User: How does this nanobody sit on its target, a DksA C4-type domain-containing protein from Xanthomonadaceae?

Target, possibly a single domain: MGHNDHMDDNDGLAEFLIELLEGEHLDGAAAGITRRVIDRGLESLTDKQKFVFERDVMTTFGNATCDACENEIPMSEKAHALQNGGMCNYCWHMMEKLKNE

Starting nanobody: QVQLVESGGGSVQAGGSLRLSCAASGYTSDDYYAGWFRQAPGKEREGVAALKVRFGRTYYADSVKGRFTVSLDNAKNTVYLQMNSLKPEDTALYYCAASQGGLFNILNTGTYKYWGQGTQVTVSA

The predicted pose of the binder on its target:
Amino acid sequence: MGHNDHMDDNDGLAEFLIELLEGEHLDGAAAGITRRVIDRGLESLTDKQKFVFERDVMTTFGNATCDACENEIPMSEKAHALQNGGMCNYCWHMMEKLKNE
Amino acid sequence: QVQLVESGGGSVQAGGSLRLSCAASGYTSDDYYAGWFRQAPGKEREGVAALKVRFGRTYYADSVKGRFTVSLDNAKNTVYLQMNSLKPEDTALYYCAASQGGLFNILNTGTYKYWGQGTQVTVSA
Repeated sequence: MGHNDHMDDNDGLAEFLIELLEGEHLDGAAAGITRRVIDRGLESLTDKQKFVFERDVMTTFGNATCDACENEIPMSEKAHALQNGGMCNYCWHMMEKLKNE
Repeated sequence: QVQLVESGGGSVQAGGSLRLSCAASGYTSDDYYAGWFRQAPGKEREGVAALKVRFGRTYYADSVKGRFTVSLDNAKNTVYLQMNSLKPEDTALYYCAASQGGLFNILNTGTYKYWGQGTQVTVSA
């Protein structure tokens, strides 16, 4: 098993964390810790920093359901959902289709 | 600017009922979350009940499920918390909170941007 020093962004977690920062959803210690996770991976955090990250970032933003359909929003869609007001990709596209008709 | 004003708190004996009101002003759309939180002395503020206004979805903490009901009167832009079968452990300062719709755990104090000043609920044995 290889050593993981860097966050894998294939599941959308990195994009999600980047959007939290760019959208100014985080401030103070939570923002700094999140930037460190993006740059250096979760294992670069102290135990105290990991506690803050889990409480103020992952618990706060990570267990969301779509406002329209209530299905869990997969990690790969969370960055877009932050931009569109809390919808999964399917519901967002359906709302956009209705606006164009 | 969003403003939230709670009312309806008071004292009641166990088994009784109260209805809290939260009048909201400053929102121009139905794309927001509203929630009720409570804080007992010496404890952290905790989520009680919330709704996603746009589609009318409601959420409850396990400790109040079946006893409390959150609802919205769109004409008055007012969020209610109906509290039935009250217990002494429900004694707390109750806060109304609201935020723009978004991706977050709706019963977590997290990024709720607007908070009322709170209304006291006291349940005696």

Reply: The structures and binding changes here are computational predictions, not observations. Numbering is sequential along each chain, without an antibody scheme.

The binder's CDR1 and CDR2 face an acidic target loop. Y33 hydrogen-bonds to target D67, K52 forms a salt bridge with it, and D31 puts a like charge nearby. F55 rests against D67 and A68, while R57 and Y59 engage E70.

In CDR3, L103 nestles among target A64 and helical K78, A81 and L82. F104 and T111 lean on target F61, and N105 bonds backbone to backbone with T60. Each variant is compared with the template, the best design so far.

User: What does the binder swap G110->A do?

Reply: The variant ranks about the same, so the template stays. In CDR3, G110 grazes target T60, while alanine finds no lasting partner. Binder Y59 also loses its hydrogen bond to target E70, at no evident cost.

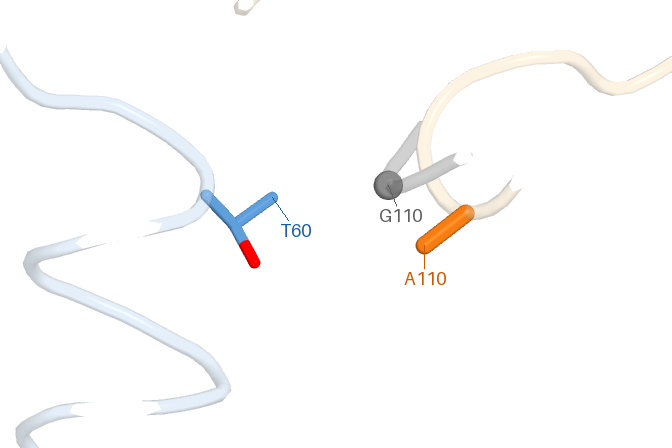
G110->A beside target T60, with the old side chain gray, the new one orange and target residues blue. Here and below, any dashes link polar atoms that lie close in one sampled model; the text counts only contacts that most of the models share.

User: And G102->A, also in CDR3?

Reply: It is predicted to diminish binding and is dropped. G102 lies lightly against target G85 and G86, and with alanine no reliable binding arrangement emerges. There may be no room for a methyl group, or the loop may need glycine's backbone freedom.

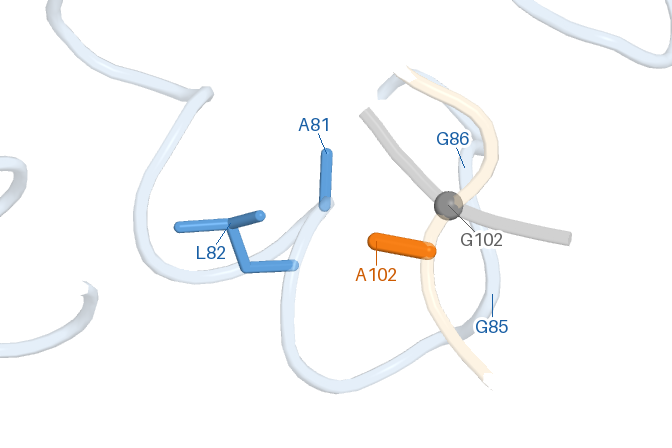
G102->A with target A81, L82, G85 and G86.

User: What about G102->S?

Reply: This ranks worse too, and glycine stays. Serine offers a hydroxyl near the same target glycines, but the nanobody's placement again becomes uncertain. Polarity does not seem to make a side chain acceptable here.

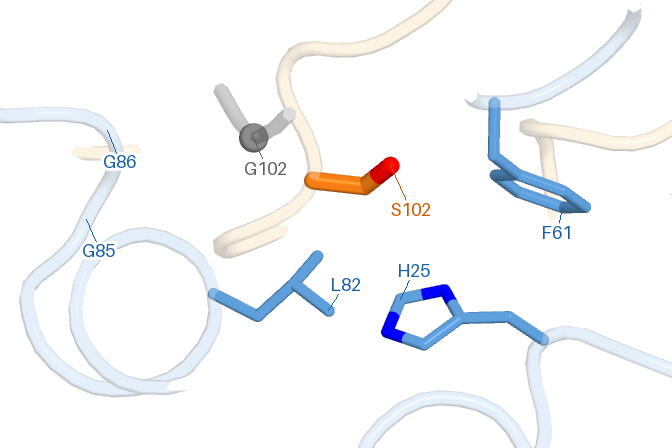
G102->S with target H25, F61, L82, G85 and G86.

User: How does G101->A fare?

Reply: The modelled interface improves, and this becomes the template. G101 only brushes target G85, whereas alanine settles against it. A target glycine leaves its backbone exposed, plausibly offering a methyl group a close fit.

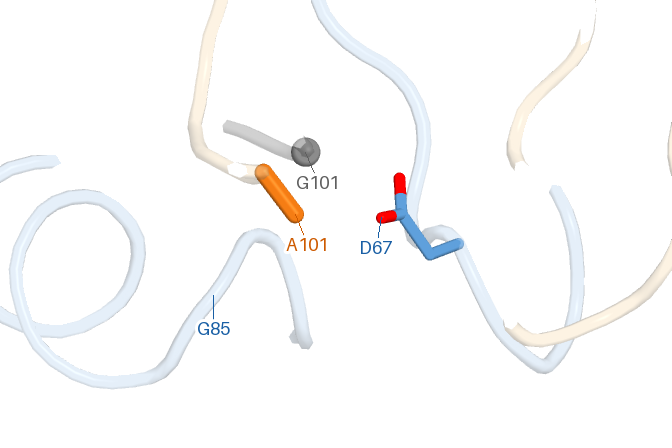
G101->A with target D67 and G85.

User: What does G102->S do with A101 in place?

Reply: The predicted effect is again negative, so G102 is retained. Here the glycine skims target A81, G85 and G86, and serine once more leaves no dependable model of the complex.

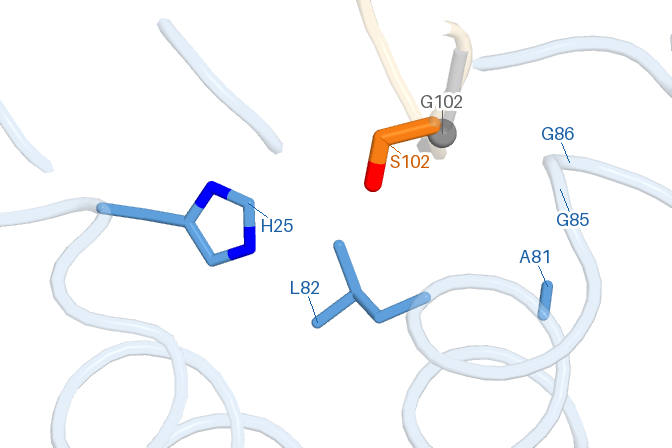
G102->S with target H25, A81, L82, G85 and G86.

User: What happens with F104->G?

Reply: It is predicted to boost binding and is carried forward. The CDR3 ring lies against target F61, while glycine makes only glancing contact with T60, F61 and A64. Binder N108 also slips off target T60. These losses do not explain the gain, though less bulk or a freer backbone might let the loop settle.

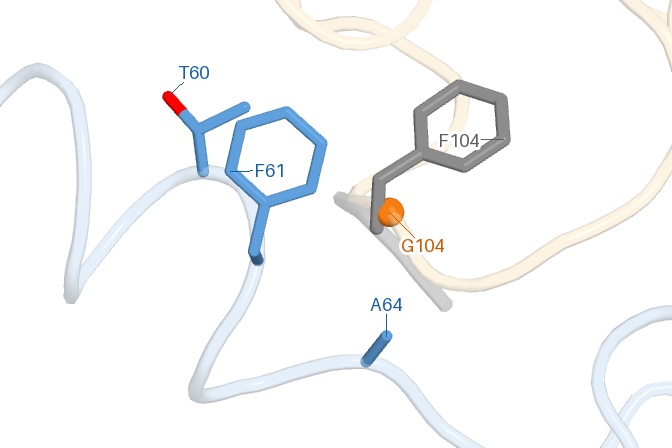
F104->G with target T60, F61 and A64.

User: And S29->D in CDR1?

Reply: The predicted effect is neutral, and the swap is left out. Neither residue holds a contact with the target. Elsewhere, binder D31 no longer crowds the like charge of target D67, but binder R54 approaches target K99, perhaps trading one repulsion for another.

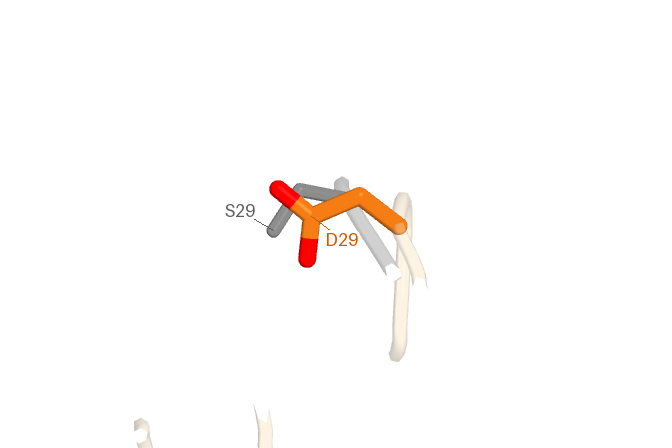
S29->D, with no target residue close enough to draw.

User: What about K52->I together with R57->N?

Reply: The variant ranks far worse and is discarded. In the template, these CDR2 residues form salt bridges with target D67 and E70, and R57 also bonds to the backbone of D67 and A68. The replacements yield no trustworthy placement. Removing both positive charges from an acidic patch is a likely cause, but their shares cannot be separated.

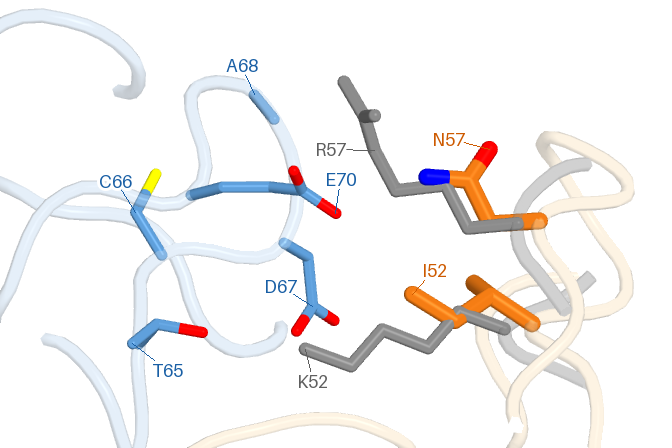
K52->I and R57->N laid onto the earlier design's pose, with target T65, C66, D67, A68 and E70.

User: How does I106->V turn out?

Reply: It ranks better and joins the template. Neither residue at this CDR3 position keeps in touch with the target, so contacts give no explanation. The smaller side chain might affect how the loop sits on the nanobody itself.

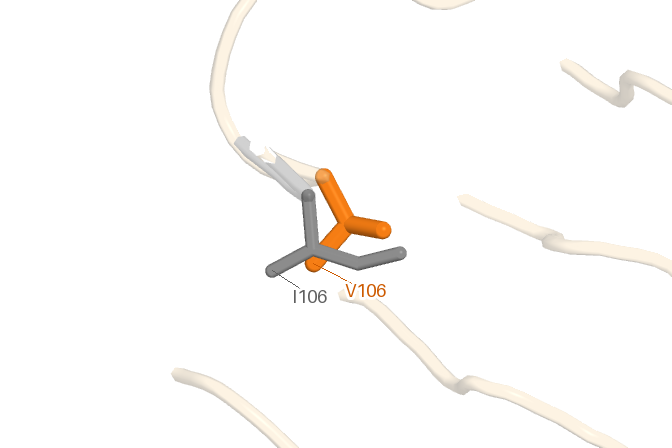
I106->V, with no target residue near enough to show.

User: And N108->A?

Reply: The modelled interface holds level, so the template is unchanged. In CDR3, N108 touches target T60 and hydrogen-bonds to it. Alanine keeps only the touch, suggesting that the bond contributes little.

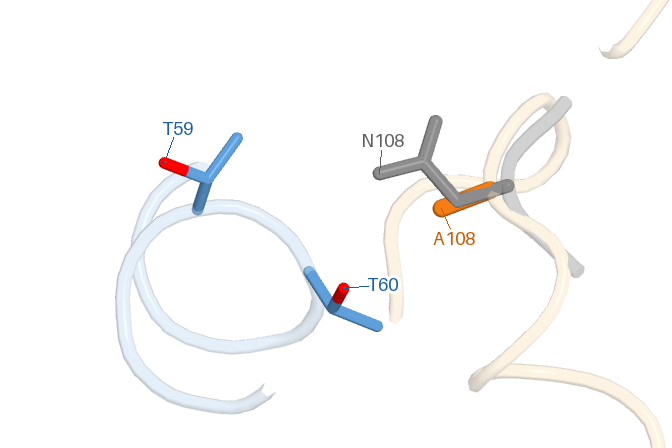
N108->A with target T59 and T60.

User: What if D31->N, N108->A and G110->A come together?

Reply: The combination is predicted to boost binding, and all three are kept. D31 sits uncomfortably near the negative charge of target D67, whereas neutral N31 hydrogen-bonds to the backbone of G85. A108 gives up the bond to target T60 and just grazes it, while A110 goes from glycine's faint contacts to resting on helical D56 and T60.

Binder Q100 also meets target H25, and K113 bonds to the E24 backbone, though L103 loses target F16 and F61. Charge relief is an attractive explanation, since each alanine was neutral alone, but D31->N is not isolated and the swaps may cooperate.

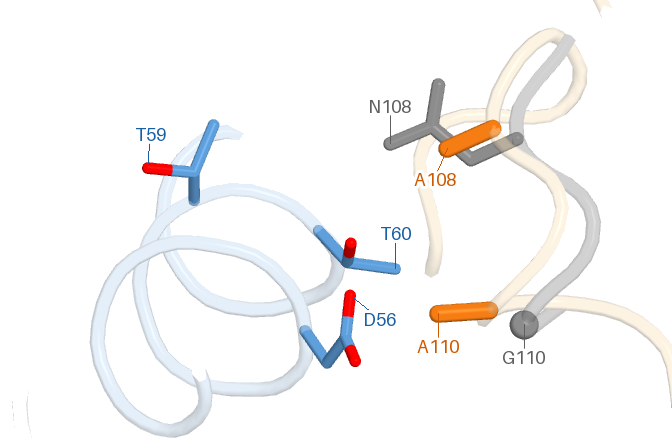
G110->A and N108->A with target D56, T59 and T60.

User: What about G102->T, A108->G and T111->R?

Reply: The predicted effect is strongly negative, and none is kept. In the template, G102 shares a backbone hydrogen bond with target G86, A108 brushes T60, and T111 brushes T60 and F61. The variant has no convincing docked arrangement. Threonine is a suspect, given the other results at 102, but the accompanying swaps may contribute.

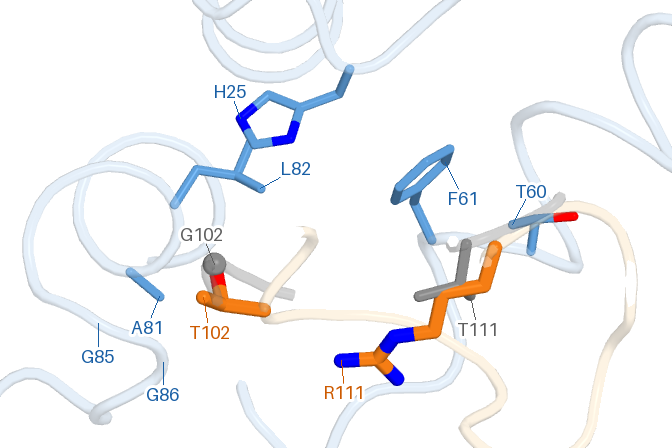
G102->T and T111->R with target H25, T60, F61, A81, L82, G85 and G86.

User: And R54->L with S99->A?

Reply: The modelled interface improves, making this the template. In CDR2, R54 skims target N84 and M87, and leucine skims only M87. Position 99 in CDR3 has no stable target contact either way. Binder L103 gains target G86, while the Y59 bond to E70 and the G102 bond to G86 disappear. These mixed changes offer no clear cause, and neither swap can take the credit alone.

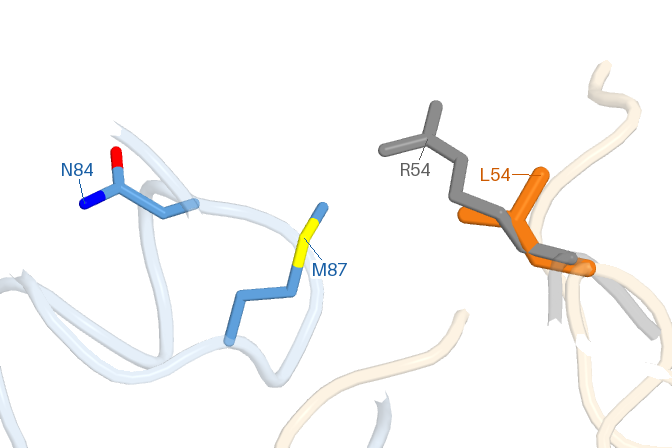
R54->L with target N84 and M87.

User: What does F55->Y do?

Reply: It ranks worse, so F55 stays. This CDR2 ring lies across target D67, A68 and M87, and tyrosine keeps the loop contacts but loses M87. The added hydroxyl may be awkward to accommodate on the ring, although the contacts do not establish that.

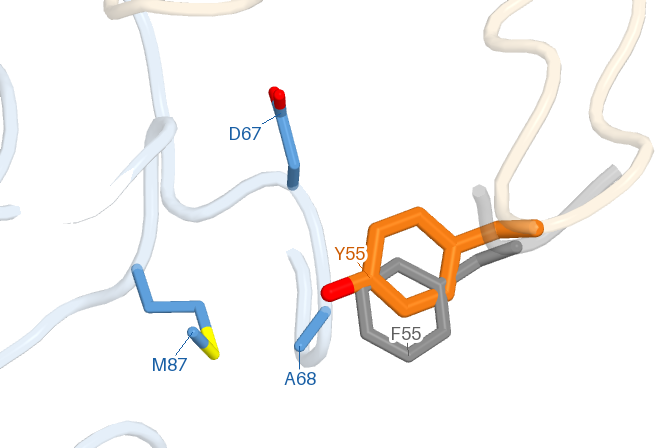
F55->Y with target D67, A68 and M87.

User: And K52->N?

Reply: It is predicted to diminish binding sharply and is rejected. Asparagine hydrogen-bonds to target D67 but cannot supply lysine's salt bridge. Binder R57 trades a backbone bond at target A68 for one at C66, Q100 loses its bond to G23, and L103 leaves G86, although A101 gains contact with G85. Lysine's charge and reach appear to anchor the wider interface.

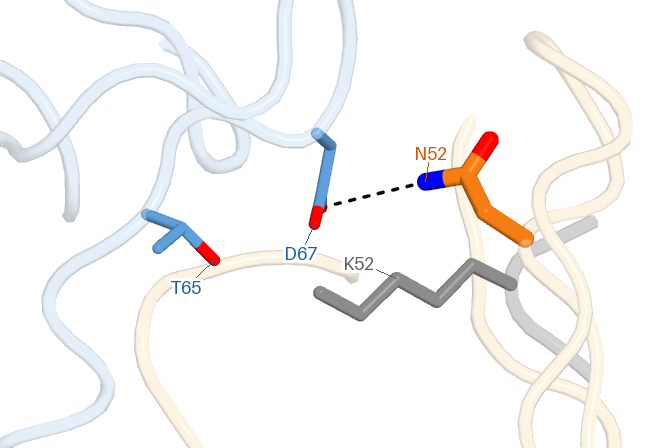
K52->N with target T65 and D67.

User: What about Q100->R, A101->S and L103->F in CDR3?

Reply: The modelled interface deteriorates greatly, so the template stands. Q100 bonds to the backbone of target G23 and E24 and rests on H25, whereas arginine keeps only the G23 bond. A101 lightly touches target H25, D67, G85 and G86, and serine only G85.

F103 keeps most of leucine's partners, loses target G86 and adds F16, F61 and I73. Binder Y59 regains its bond to target E70, while F55 loses M87. The broader hydrophobic contact does not rescue this combination, and no single swap can be blamed.

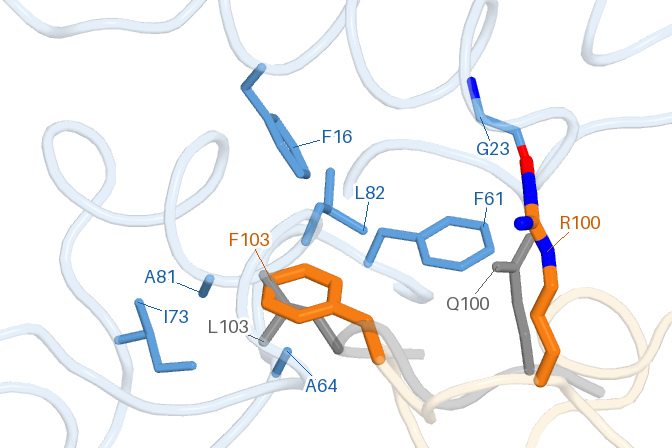
L103->F and Q100->R with target F16, G23, F61, A64, I73, A81 and L82.

User: How does L54->Y fare?

Reply: Predicted binding is essentially unchanged, and leucine remains. It grazes target M87, while tyrosine reaches M95 instead. This position seems tolerant of different shapes.

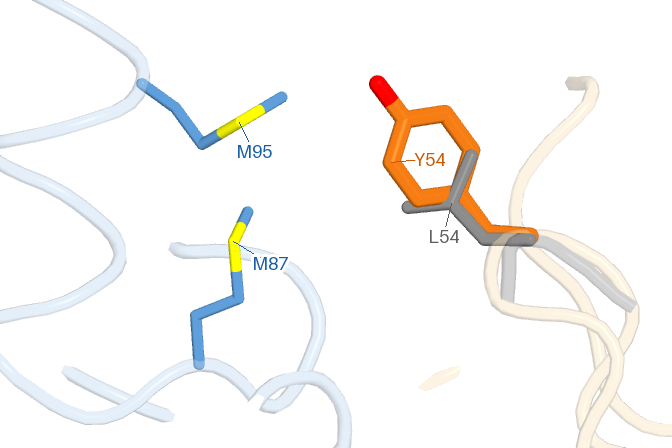
L54->Y with target M87 and M95.

User: And F55->E?

Reply: It ranks about the same and is not adopted. Glutamate loses target A68 and M87 and brings a like charge against D67, while binder K113 gains a salt bridge with target D27, which might compensate. Since both glutamate and tyrosine lose M87, that loss alone cannot explain tyrosine's poorer result.

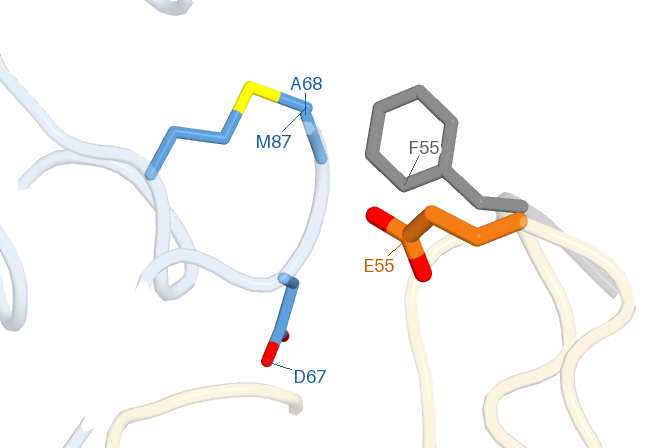
F55->E with target D67, A68 and M87.

User: Which design is best overall?

Reply: The template carrying D31->N, R54->L, S99->A, G101->A, F104->G, I106->V, N108->A and G110->A. It ranks far better than the start, and its interface is predicted with confidence.

Final nanobody: QVQLVESGGGSVQAGGSLRLSCAASGYTSDNYYAGWFRQAPGKEREGVAALKVLFGRTYYADSVKGRFTVSLDNAKNTVYLQMNSLKPEDTALYYCAAAQAGLGNVLATATYKYWGQGTQVTVSA

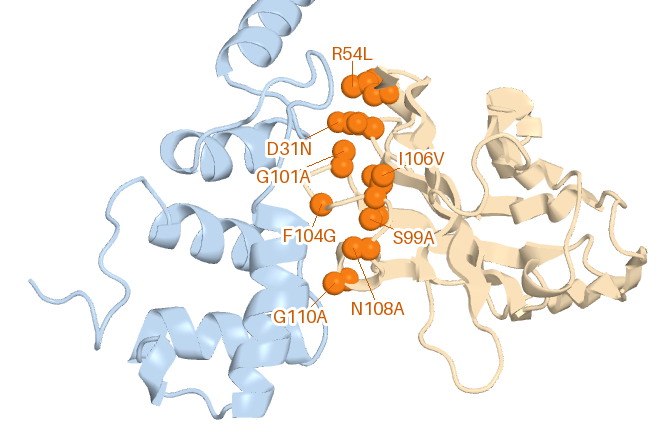
The whole final complex, with the target pale blue, the binder pale orange and side chains that differ from the start as orange spheres.

User: What does this target want from a binder?

Reply: The predictions favor long, positive side chains facing its acidic loop. Binder K52, paired with target D67, has the clearest support. R57 pairs with E70, Y33 hydrogen-bonds to D67, and neutral N31 bonds to the G85 backbone. F55 covers D67, A68 and M87, though a ring is not essential there.

In CDR3, the favored design places hydrophobic L103 among target A64, K78, A81, L82 and G86. Polar Q100 bonds to the G23 and E24 backbone, K113 forms a salt bridge with E24, and N105 pairs its backbone with T60. Around these, the predictions favor small residues: alanine at 101, glycine at 102 and 104, valine at 106 and, as part of a combination, A110 against target D56 and T60.

They argue against any side chain at binder position 102, removing the charge at 52, tyrosine at 55, and adding bulk to CDR3 merely to touch more of the target.